# A nanobody against a bacterial DsrE/DsrF-like family protein

The target, a DsrE/DsrF-like family protein: MTDPITFTRHATILSSNIMQDTAILFTNEGLGQADRALRLKLAENFLLTLVENDTPPKSILFYGDGVKLCIVGSNCIDALLLLQEAGVPLILCRTCLEYYGLIDRVVVGQIGNMLQITEAMKSAGKVITV

The starting nanobody, numbered sequentially rather than by an antibody scheme: QVQLVESGGGLVQAGGSLRLSCAASGYRFHLYAVGWFRQAPGKEREGVAAMKGLSGSTLYADSVKGRFTISRDKGKNTVYLQMDSLKPEDTATYYCAAGPGRLYREDFVHWGQGTQVTVSS

Predicted starting complex, target first:
């Protein structure tokens, strides 16, 4: 592999990195099971590591409490904005946002429906629930 | 919006040193990857040095390793390129660049106007 800063990526980047075929799914407000403050801190740290990853995930999906990471005031907004700017699709469950009354508070990502989220899961080689 | 302004270019004799500065502004700029690229007349723009925003990991082109050093200040709003042991083949326009995380050329989406470095033999 040539020096990446002197030239573009190799023509074929898809087959050499497992993360390229991976969808990341947030079902909770945070990463894993822990006190809320810890879950949120871990979520921010996790997303920031994806920002610097040479091969970003195929998509990041949010349903249930996971949609709360994408609204005004979330500690994950900076990392998610960087991932979105890098071209990572961020898809939020409309039903969940409507249930919580959060539609107008979304600041990053696109509001989709369960069909779009299901298709993103099915088209990925791997789905990781975090 | 991220804005980048380079300074510190000029004429220097071979073997000499020069320090380029890049003043940056923008929301949460310290999280961005930053880099220096250069372009000589008739040549393609090539990467020289880069640094990741979170980890601080650095990457250098083989042609400048051991001679050039990329760094950031504590606020990470100023990026430097220290260039030592300069050679005539380092003559180019040098550009400061920033992007959202990765260090490939196409991932750098914010660019300065460039500063000229000329190394005389």
């Amino acid at each position: 592999m040539t020096d990446p800063i002197t030239f573009t990526r190799h023509a074929t980047i898809l087959s050499s990195n497992i993360m390229q075929d991976t969808a990341i799914l947030f079902t909770n407000e945070g990463l894993g099971q822990a006190d809320r403050a810890l879950r949120l801190k871990l979520a921010e740290n996790f997303l920031l590591t994806l920002v610097e990853n040479d091969t970003p995930p195929k998509s990041i999906l949010f349903y249930g409490d996971g949609v709360k990471l994408c609204i005004v005031g979330s500690n994950c907004i900076d990392a998610l904005l960087l991932l979105q700017e890098a071209g990572v699709p961020l898809i939020l469950c409309r039903t969940c946002l409507e249930y919580y009354g959060l539609i107008d508070r979304v600041v990053v990502g696109q509001i989709g429906n369960m069909l779009q989220i299901t298709e993103a899961m099915k088209s990925a080689g791997k789905v990781i629930t975090v | 919006q991220v804005q980048l302004v380079e300074s510190g270019g000029g004429l220097v004799q071979a073997g000499g040193s020069l320090r380029l500065s890049c003043a940056a502004s923008g929301y949460r700029f310290h999280l961005y990857a930053v880099g220096w690229f250069r372009q000589a007349p008739g040549k393609e723009r090539e990467g020289v040095a880069a640094m990741k925003g979170l980890s601080g990991s650095t990457l250098y082109a083989d042609s400048v390793k051991g001679r050039f050093t990329i760094s950031r200040d504590k606020g990470k709003n100023t990026v430097y390129l220290q260039m030592d042991s300069l050679k005539p083949e380092d003559t180019a326009t040098y550009y400061c660049a920033a992007g959202p995380g990765r260090l490939y050329r196409e991932d750098f989406v914010h660019w300065g106007q460039g500063t000229q470095v000329t190394v005389s033999s």

Every structure and outcome here is a computer's prediction about the interface, not a laboratory measurement.

## CDR contacts with the target's helices

Trial 1 pairs Leu54Val in the binder's CDR2 with Leu103Ile in CDR3. Due to these mutations, the predicted interaction is reinforced. Val54 does what the leucine did, resting against target Leu48 and Glu52 while its backbone hydrogen-bonds to Glu52. Binder position 103 only grazes the target, at Ile5 before and Phe7 after. Such similar contacts do not explain the gain, and neither mutation can take the credit alone. Both enter the baseline, the best design so far.

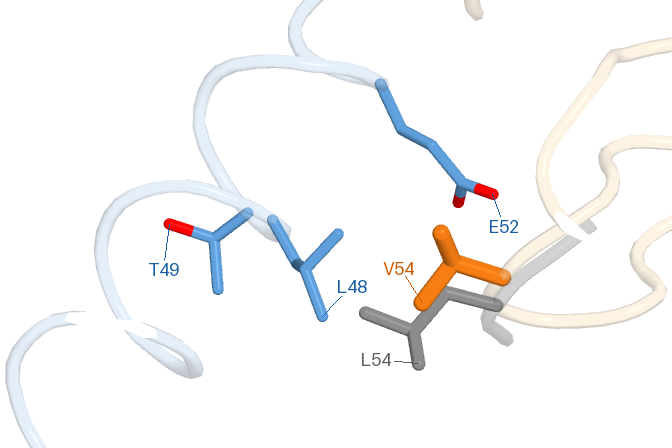
Leu54Val beside target Leu48, Thr49 and Glu52, with the old side chain in gray, the new one in orange and target residues in blue. Each close-up shows one of several predicted models, with close polar atoms joined by dashes; the discussion ignores those that don't recur across predictions.

Trial 2 is Tyr32Phe, in CDR1. When introduced into this binder, it greatly impairs predicted binding and is discarded. Tyr32 lies against target Leu82 and Glu85 and hydrogen-bonds to Glu85, whereas phenylalanine keeps only the Leu82 contact. The two side chains differ by just a hydroxyl, which suggests that this group anchors the ring to the target's carboxylate.

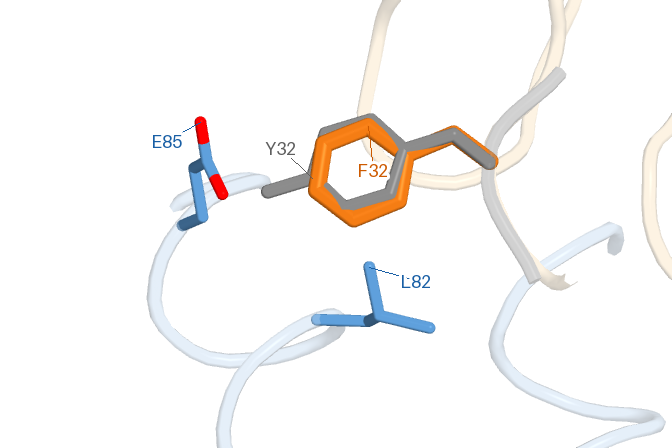
Tyr32Phe with target Leu82 and Glu85.

## CDR3 and the target's N-terminal loop

Trial 3 makes Tyr104Gln in CDR3. Owing to this mutation, the modelled complex weakens, so the tyrosine stays. Tyr104 hydrogen-bonds to target Thr2 and Asp54 and packs against both, as well as Arg9. Glutamine merely brushes Asp54. Elsewhere, binder Phe37 gains contact with target Phe7, while binder Val54 loses target Leu48. Glutamine can form hydrogen bonds too, so what is missing is probably the ring's reach and broad surface.

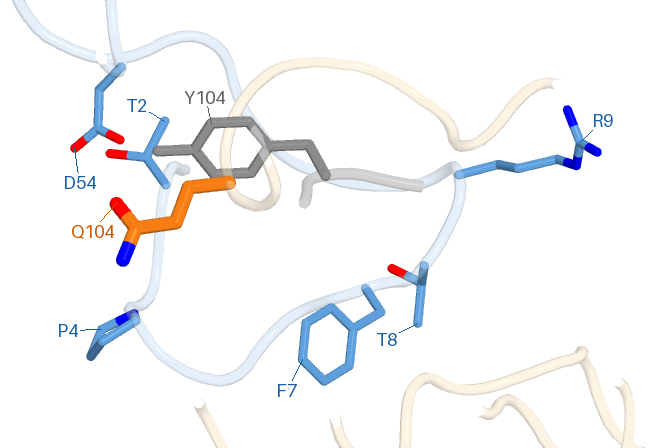
Tyr104Gln with target Thr2, Pro4, Phe7, Thr8, Arg9 and Asp54.

Trial 4 lengthens a CDR3 side chain with Asp107Glu. The prediction is that this hurts binding, and the baseline keeps Asp107. Both acids form a salt bridge with target Arg9, so the contacts leave the loss unexplained. One possibility is that the longer, more flexible glutamate is harder to hold in place.

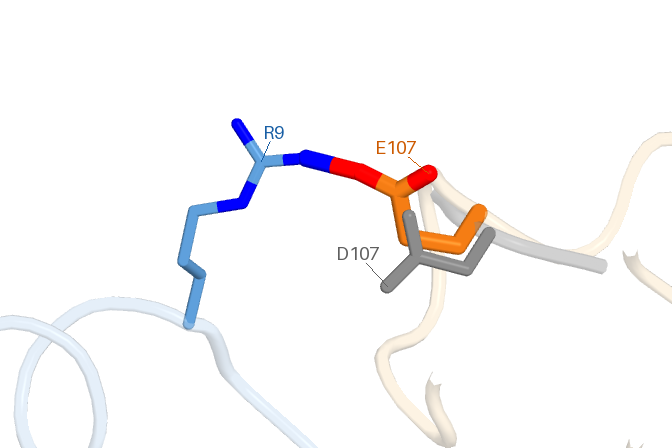
Asp107Glu with target Arg9.

Trial 5 tests Ile103Arg, also in CDR3. Taken on its own, it is predicted to disfavor binding strongly and is dropped. Ile103 has only a glancing contact with target Phe7, yet with arginine the binder can no longer be placed reliably on the target. Leucine and isoleucine are both accommodated here, so the site may have little tolerance for a long, charged side chain.

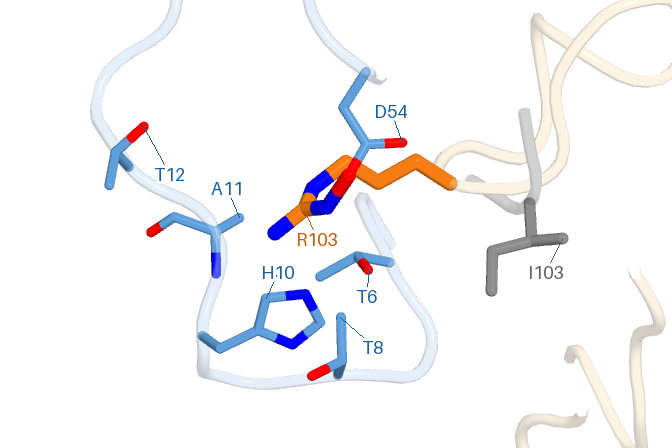
Ile103Arg with target Thr6, Thr8, His10, Ala11, Thr12 and Asp54.

## Around target Leu48, Glu52 and Leu82

Trial 6 returns to CDR2 with Val54Ser. If it is introduced, the predicted verdict for binding is impairment, so Val54 remains. Serine preserves the backbone hydrogen bond to target Glu52 but loses valine's packing against Leu48 and Glu52. This position seems to have two jobs, a polar one for the backbone and a nonpolar one for the side chain, and serine does only the first.

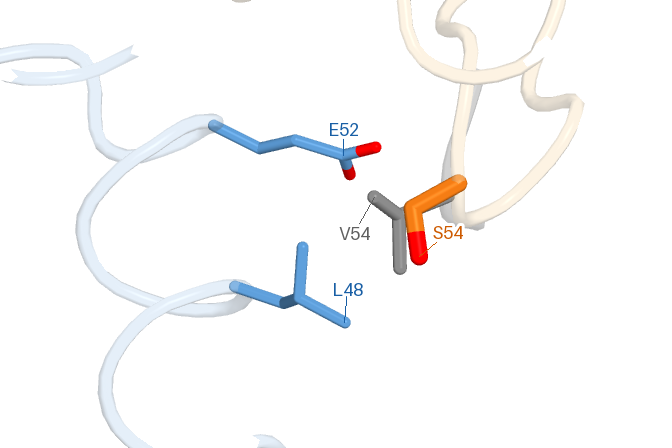
Val54Ser with target Leu48 and Glu52.

Trial 7 is Pro100Tyr, in CDR3. Due to this mutation, the predicted interaction is severely undermined, and the proline is retained. Pro100 sits against target Leu82, Glu85 and Ala86, while the tyrosine variant yields no trustworthy binding arrangement. Proline is compact and restricts its own backbone, so a large aromatic replacement could crowd the helix, loosen the loop, or both.

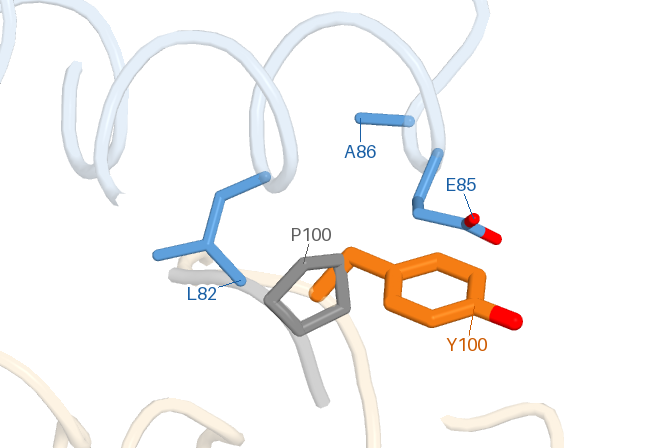
Pro100Tyr with target Leu82, Glu85 and Ala86.

Trial 8 tries Leu59Phe in CDR2. When introduced into this binder, it has little effect on predicted binding, and the baseline is unchanged. Leu59 just skims target Phe7, and the larger phenylalanine leans on target Asp3 instead. The position looks peripheral, and a nonpolar ring probably gains little from meeting an acidic residue near the end of the chain.

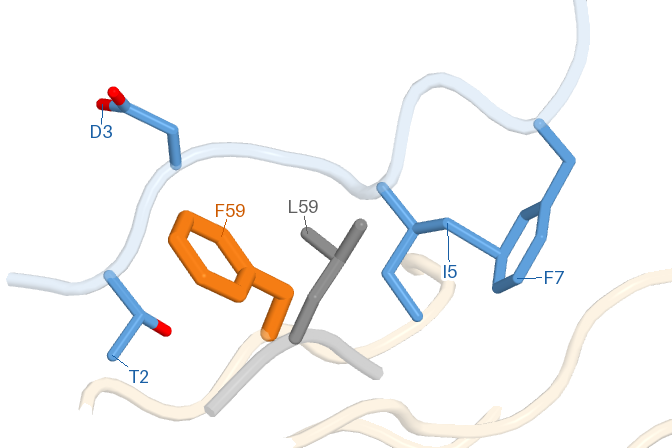
Leu59Phe with target Thr2, Asp3, Ile5 and Phe7.

Trial 9 makes Leu31Ile in CDR1. Owing to this mutation, the modelled complex weakens, and Leu31 is kept. Leucine spans target Leu48 and Leu82, whereas isoleucine touches Asp78 and Leu82, trading a hydrophobic partner for a charged one. The two are isomers, but isoleucine branches closer to the backbone, which may suit this patch less well.

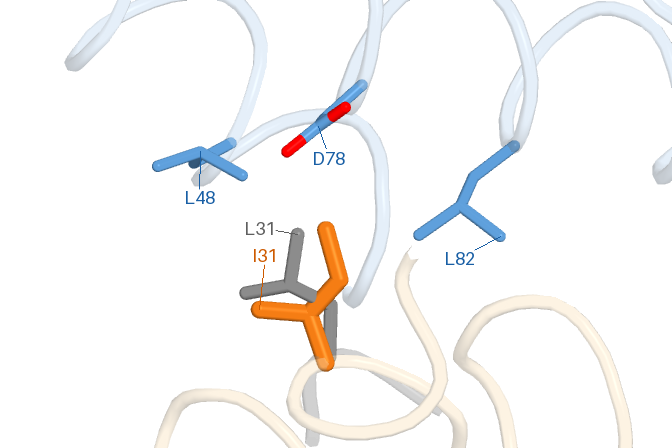
Leu31Ile with target Leu48, Asp78 and Leu82.

Trial 10 introduces Ser55Ile in CDR2. This is predicted to hurt binding badly and is not carried forward. Ser55 hydrogen-bonds to target Glu52 through both its backbone and its hydroxyl. With isoleucine, the position of the binder on the target becomes uncertain. The likely trouble is that nonpolar bulk replaces a small hydrogen-bond donor right beside a carboxylate.

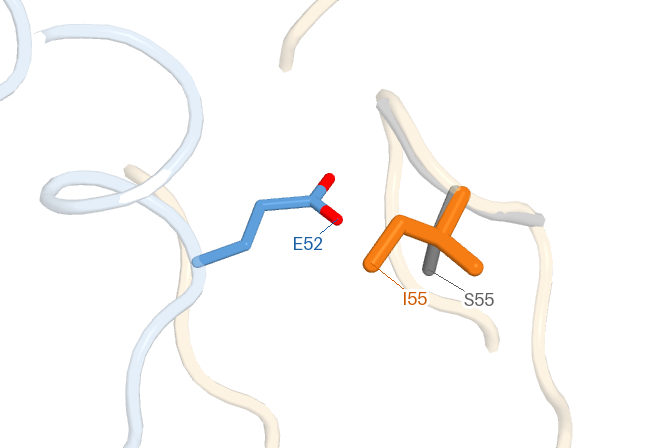
Ser55Ile with target Glu52.

Trial 11 revisits CDR1 with Leu31Val. Taken on its own, it is predicted to disfavor binding heavily, so leucine again stays. Where Leu31 meets target Leu48 and Leu82, the valine variant gives no dependable complex to inspect. Valine shares isoleucine's early branch and is a carbon smaller. The order of leucine, isoleucine and valine suggests that both shape and reach matter, beyond simply being hydrophobic.

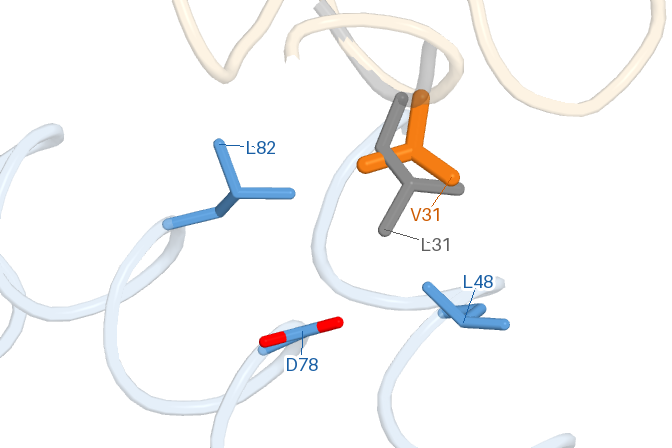
Leu31Val, with the variant laid onto the earlier design's pose, beside target Leu48, Asp78 and Leu82.

## CDR loops and the target's charged residues

Trial 12 is Tyr27Asn, in CDR1. If it is introduced, the predicted verdict for binding is improvement, and Asn27 joins the baseline. Tyr27 hydrogen-bonds to target Asp78, while the asparagine makes no persistent contact with the target. The contacts therefore do not account for the gain, though they do suggest that this tyrosine's hydrogen bond is dispensable.

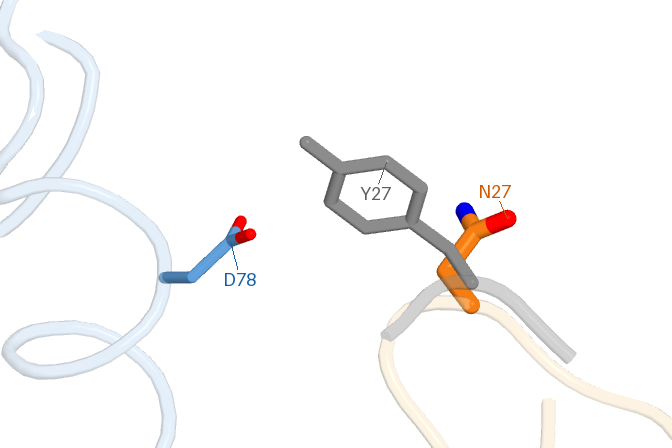
Tyr27Asn with target Asp78.

Trial 13 combines Val54Asp in CDR2 with Arg102Lys in CDR3. Due to this pair, the predicted interaction is sharply undermined, and neither is kept. The binder adopts a different pose, in which its Asp54 holds none of valine's contacts with target Leu48 and Glu52. Arg102 packs against target Asn53, Asp54 and Pro56, despite the like charge of nearby Arg9, whereas Lys102 ends up against Glu85. An acid beside target Glu52 is a plausible culprit, but the two mutations cannot be separated here.

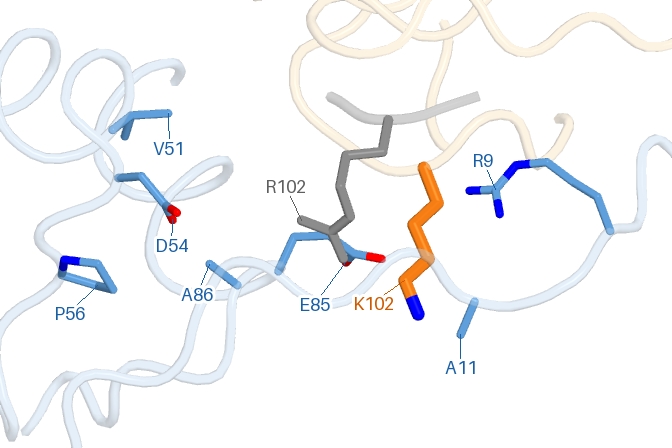
Arg102Lys with target Arg9, Ala11, Val51, Asp54, Pro56, Glu85 and Ala86.

Trial 14 tests His30Asp in CDR1. When introduced into this binder, it improves predicted binding and becomes part of the baseline. Neither histidine nor aspartate keeps any regular contact with the target. Nearby, however, binder Asn27 gains a hydrogen bond to target Asp78, and binder Arg28 loses its packing against target Leu82. The benefit is probably indirect, perhaps arising from a small rearrangement of CDR1.

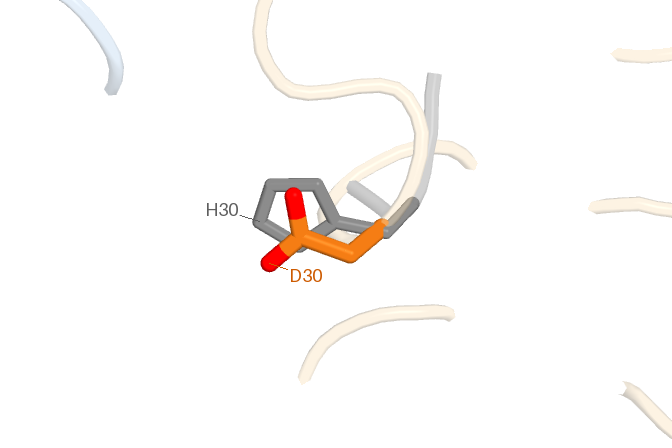
His30Asp, with no target residue close enough to be drawn.

Trial 15 makes Lys52Leu in CDR2. Owing to this mutation, the modelled complex weakens greatly, so the lysine remains. Binder Lys52 lies along target Glu52 and hydrogen-bonds to its backbone. Leucine keeps the packing but cannot make that bond. It also removes a positive charge near target Glu52 and Asp54, so the lysine's amino group appears to be the valuable part.

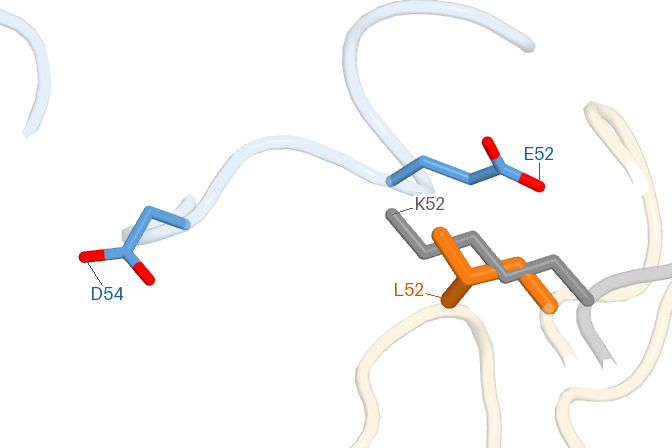
Lys52Leu with target Glu52 and Asp54.

Trial 16 introduces Tyr32Arg in CDR1. This is predicted to hurt binding severely, and Tyr32 is retained. Arginine might seem a natural partner for target Glu85, but the pose shifts: it forms a salt bridge with target Glu44 and touches Leu48, abandoning tyrosine's contacts with Leu82 and Glu85. Binder Phe29 moves against target Leu48, Asp78 and Leu82, while binder Asn27 and Arg28 lose their hold on Asp78. Together with the phenylalanine result, this suggests that the position needs both ring and hydroxyl.

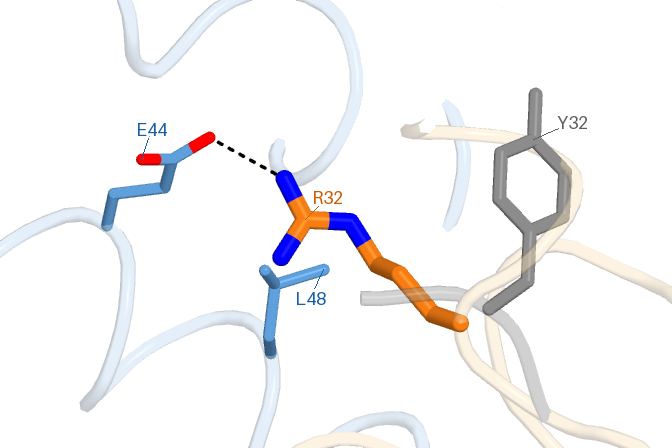
Tyr32Arg, with the old binder laid onto the new pose, beside target Glu44 and Leu48.

Trial 17 is Ser55Glu, in CDR2. Taken on its own, it is predicted to disfavor binding and is set aside. The backbone hydrogen bond to target Glu52 survives, but serine's side-chain bond gives way to two negative charges close together. Glutamate and isoleucine are both larger than serine and both lack its hydroxyl, which points to a preference for a small donor.

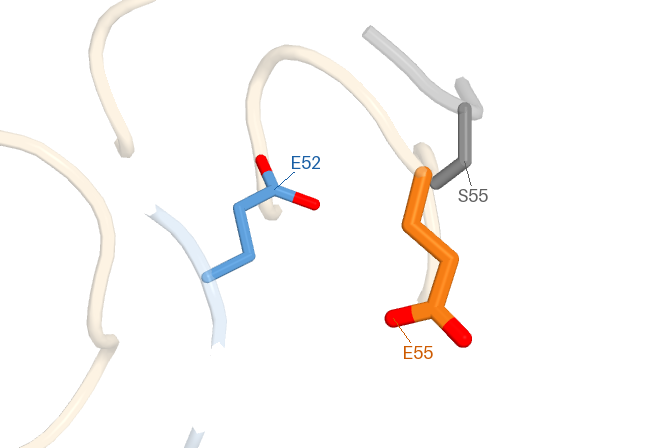
Ser55Glu with target Glu52.

## The whole interface

The best design is the baseline established in trial 14, carrying Tyr27Asn, His30Asp, Leu54Val and Leu103Ile. Its predicted binding is far better than that of the starting nanobody, and its interface is modelled with confidence.

Final sequence: QVQLVESGGGLVQAGGSLRLSCAASGNRFDLYAVGWFRQAPGKEREGVAAMKGVSGSTLYADSVKGRFTISRDKGKNTVYLQMDSLKPEDTATYYCAAGPGRIYREDFVHWGQGTQVTVSS

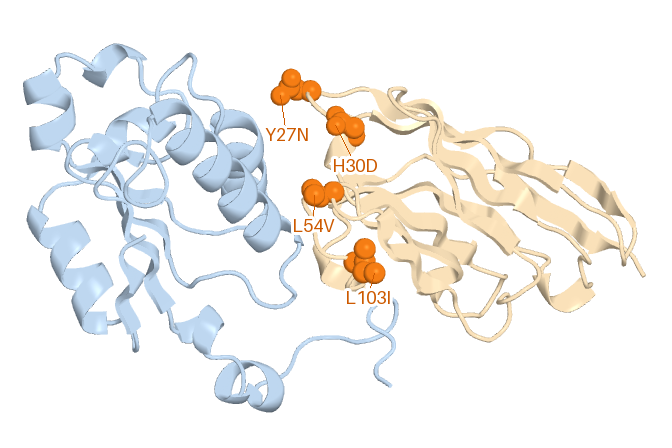
The whole final complex, with the target in pale blue, the binder in pale orange and the side chains that differ from the start as orange spheres.

Against the target's helices, the predictions favor closely fitting nonpolar side chains: binder Leu31 across Leu48 and Leu82, Val54 against Leu48 and Glu52, and Pro100 against Leu82, Glu85 and Ala86. They also favor well-placed hydrogen-bond donors. Target Glu85 takes the hydroxyl of binder Tyr32, and target Glu52 is held by binder Lys52, the Ser55 hydroxyl and the backbone of binder residues 53 to 55. Binder Arg28 pairs with target Asp78 and binder His110 bonds to target Glu85, although neither is tested by mutation.

At the target's N-terminal loop, the predictions favor an aromatic Tyr104 and a short, acidic Asp107 on the binder, both meeting target Arg9, which also pairs with the untested binder Glu106. Binder position 103 is best left aliphatic, while 59 accepts either leucine or phenylalanine. At the edge of CDR1, Asn27 and Asp30 are preferred, although they make little direct contact.

The predictions argue against early-branching side chains at binder position 31, bulk at 55 or 100, arginine at 32 or 103, and extra negative charge beside target Glu52. They also argue against stripping the polar tips from binder Tyr32 or Lys52, even when the replacement still packs against the target.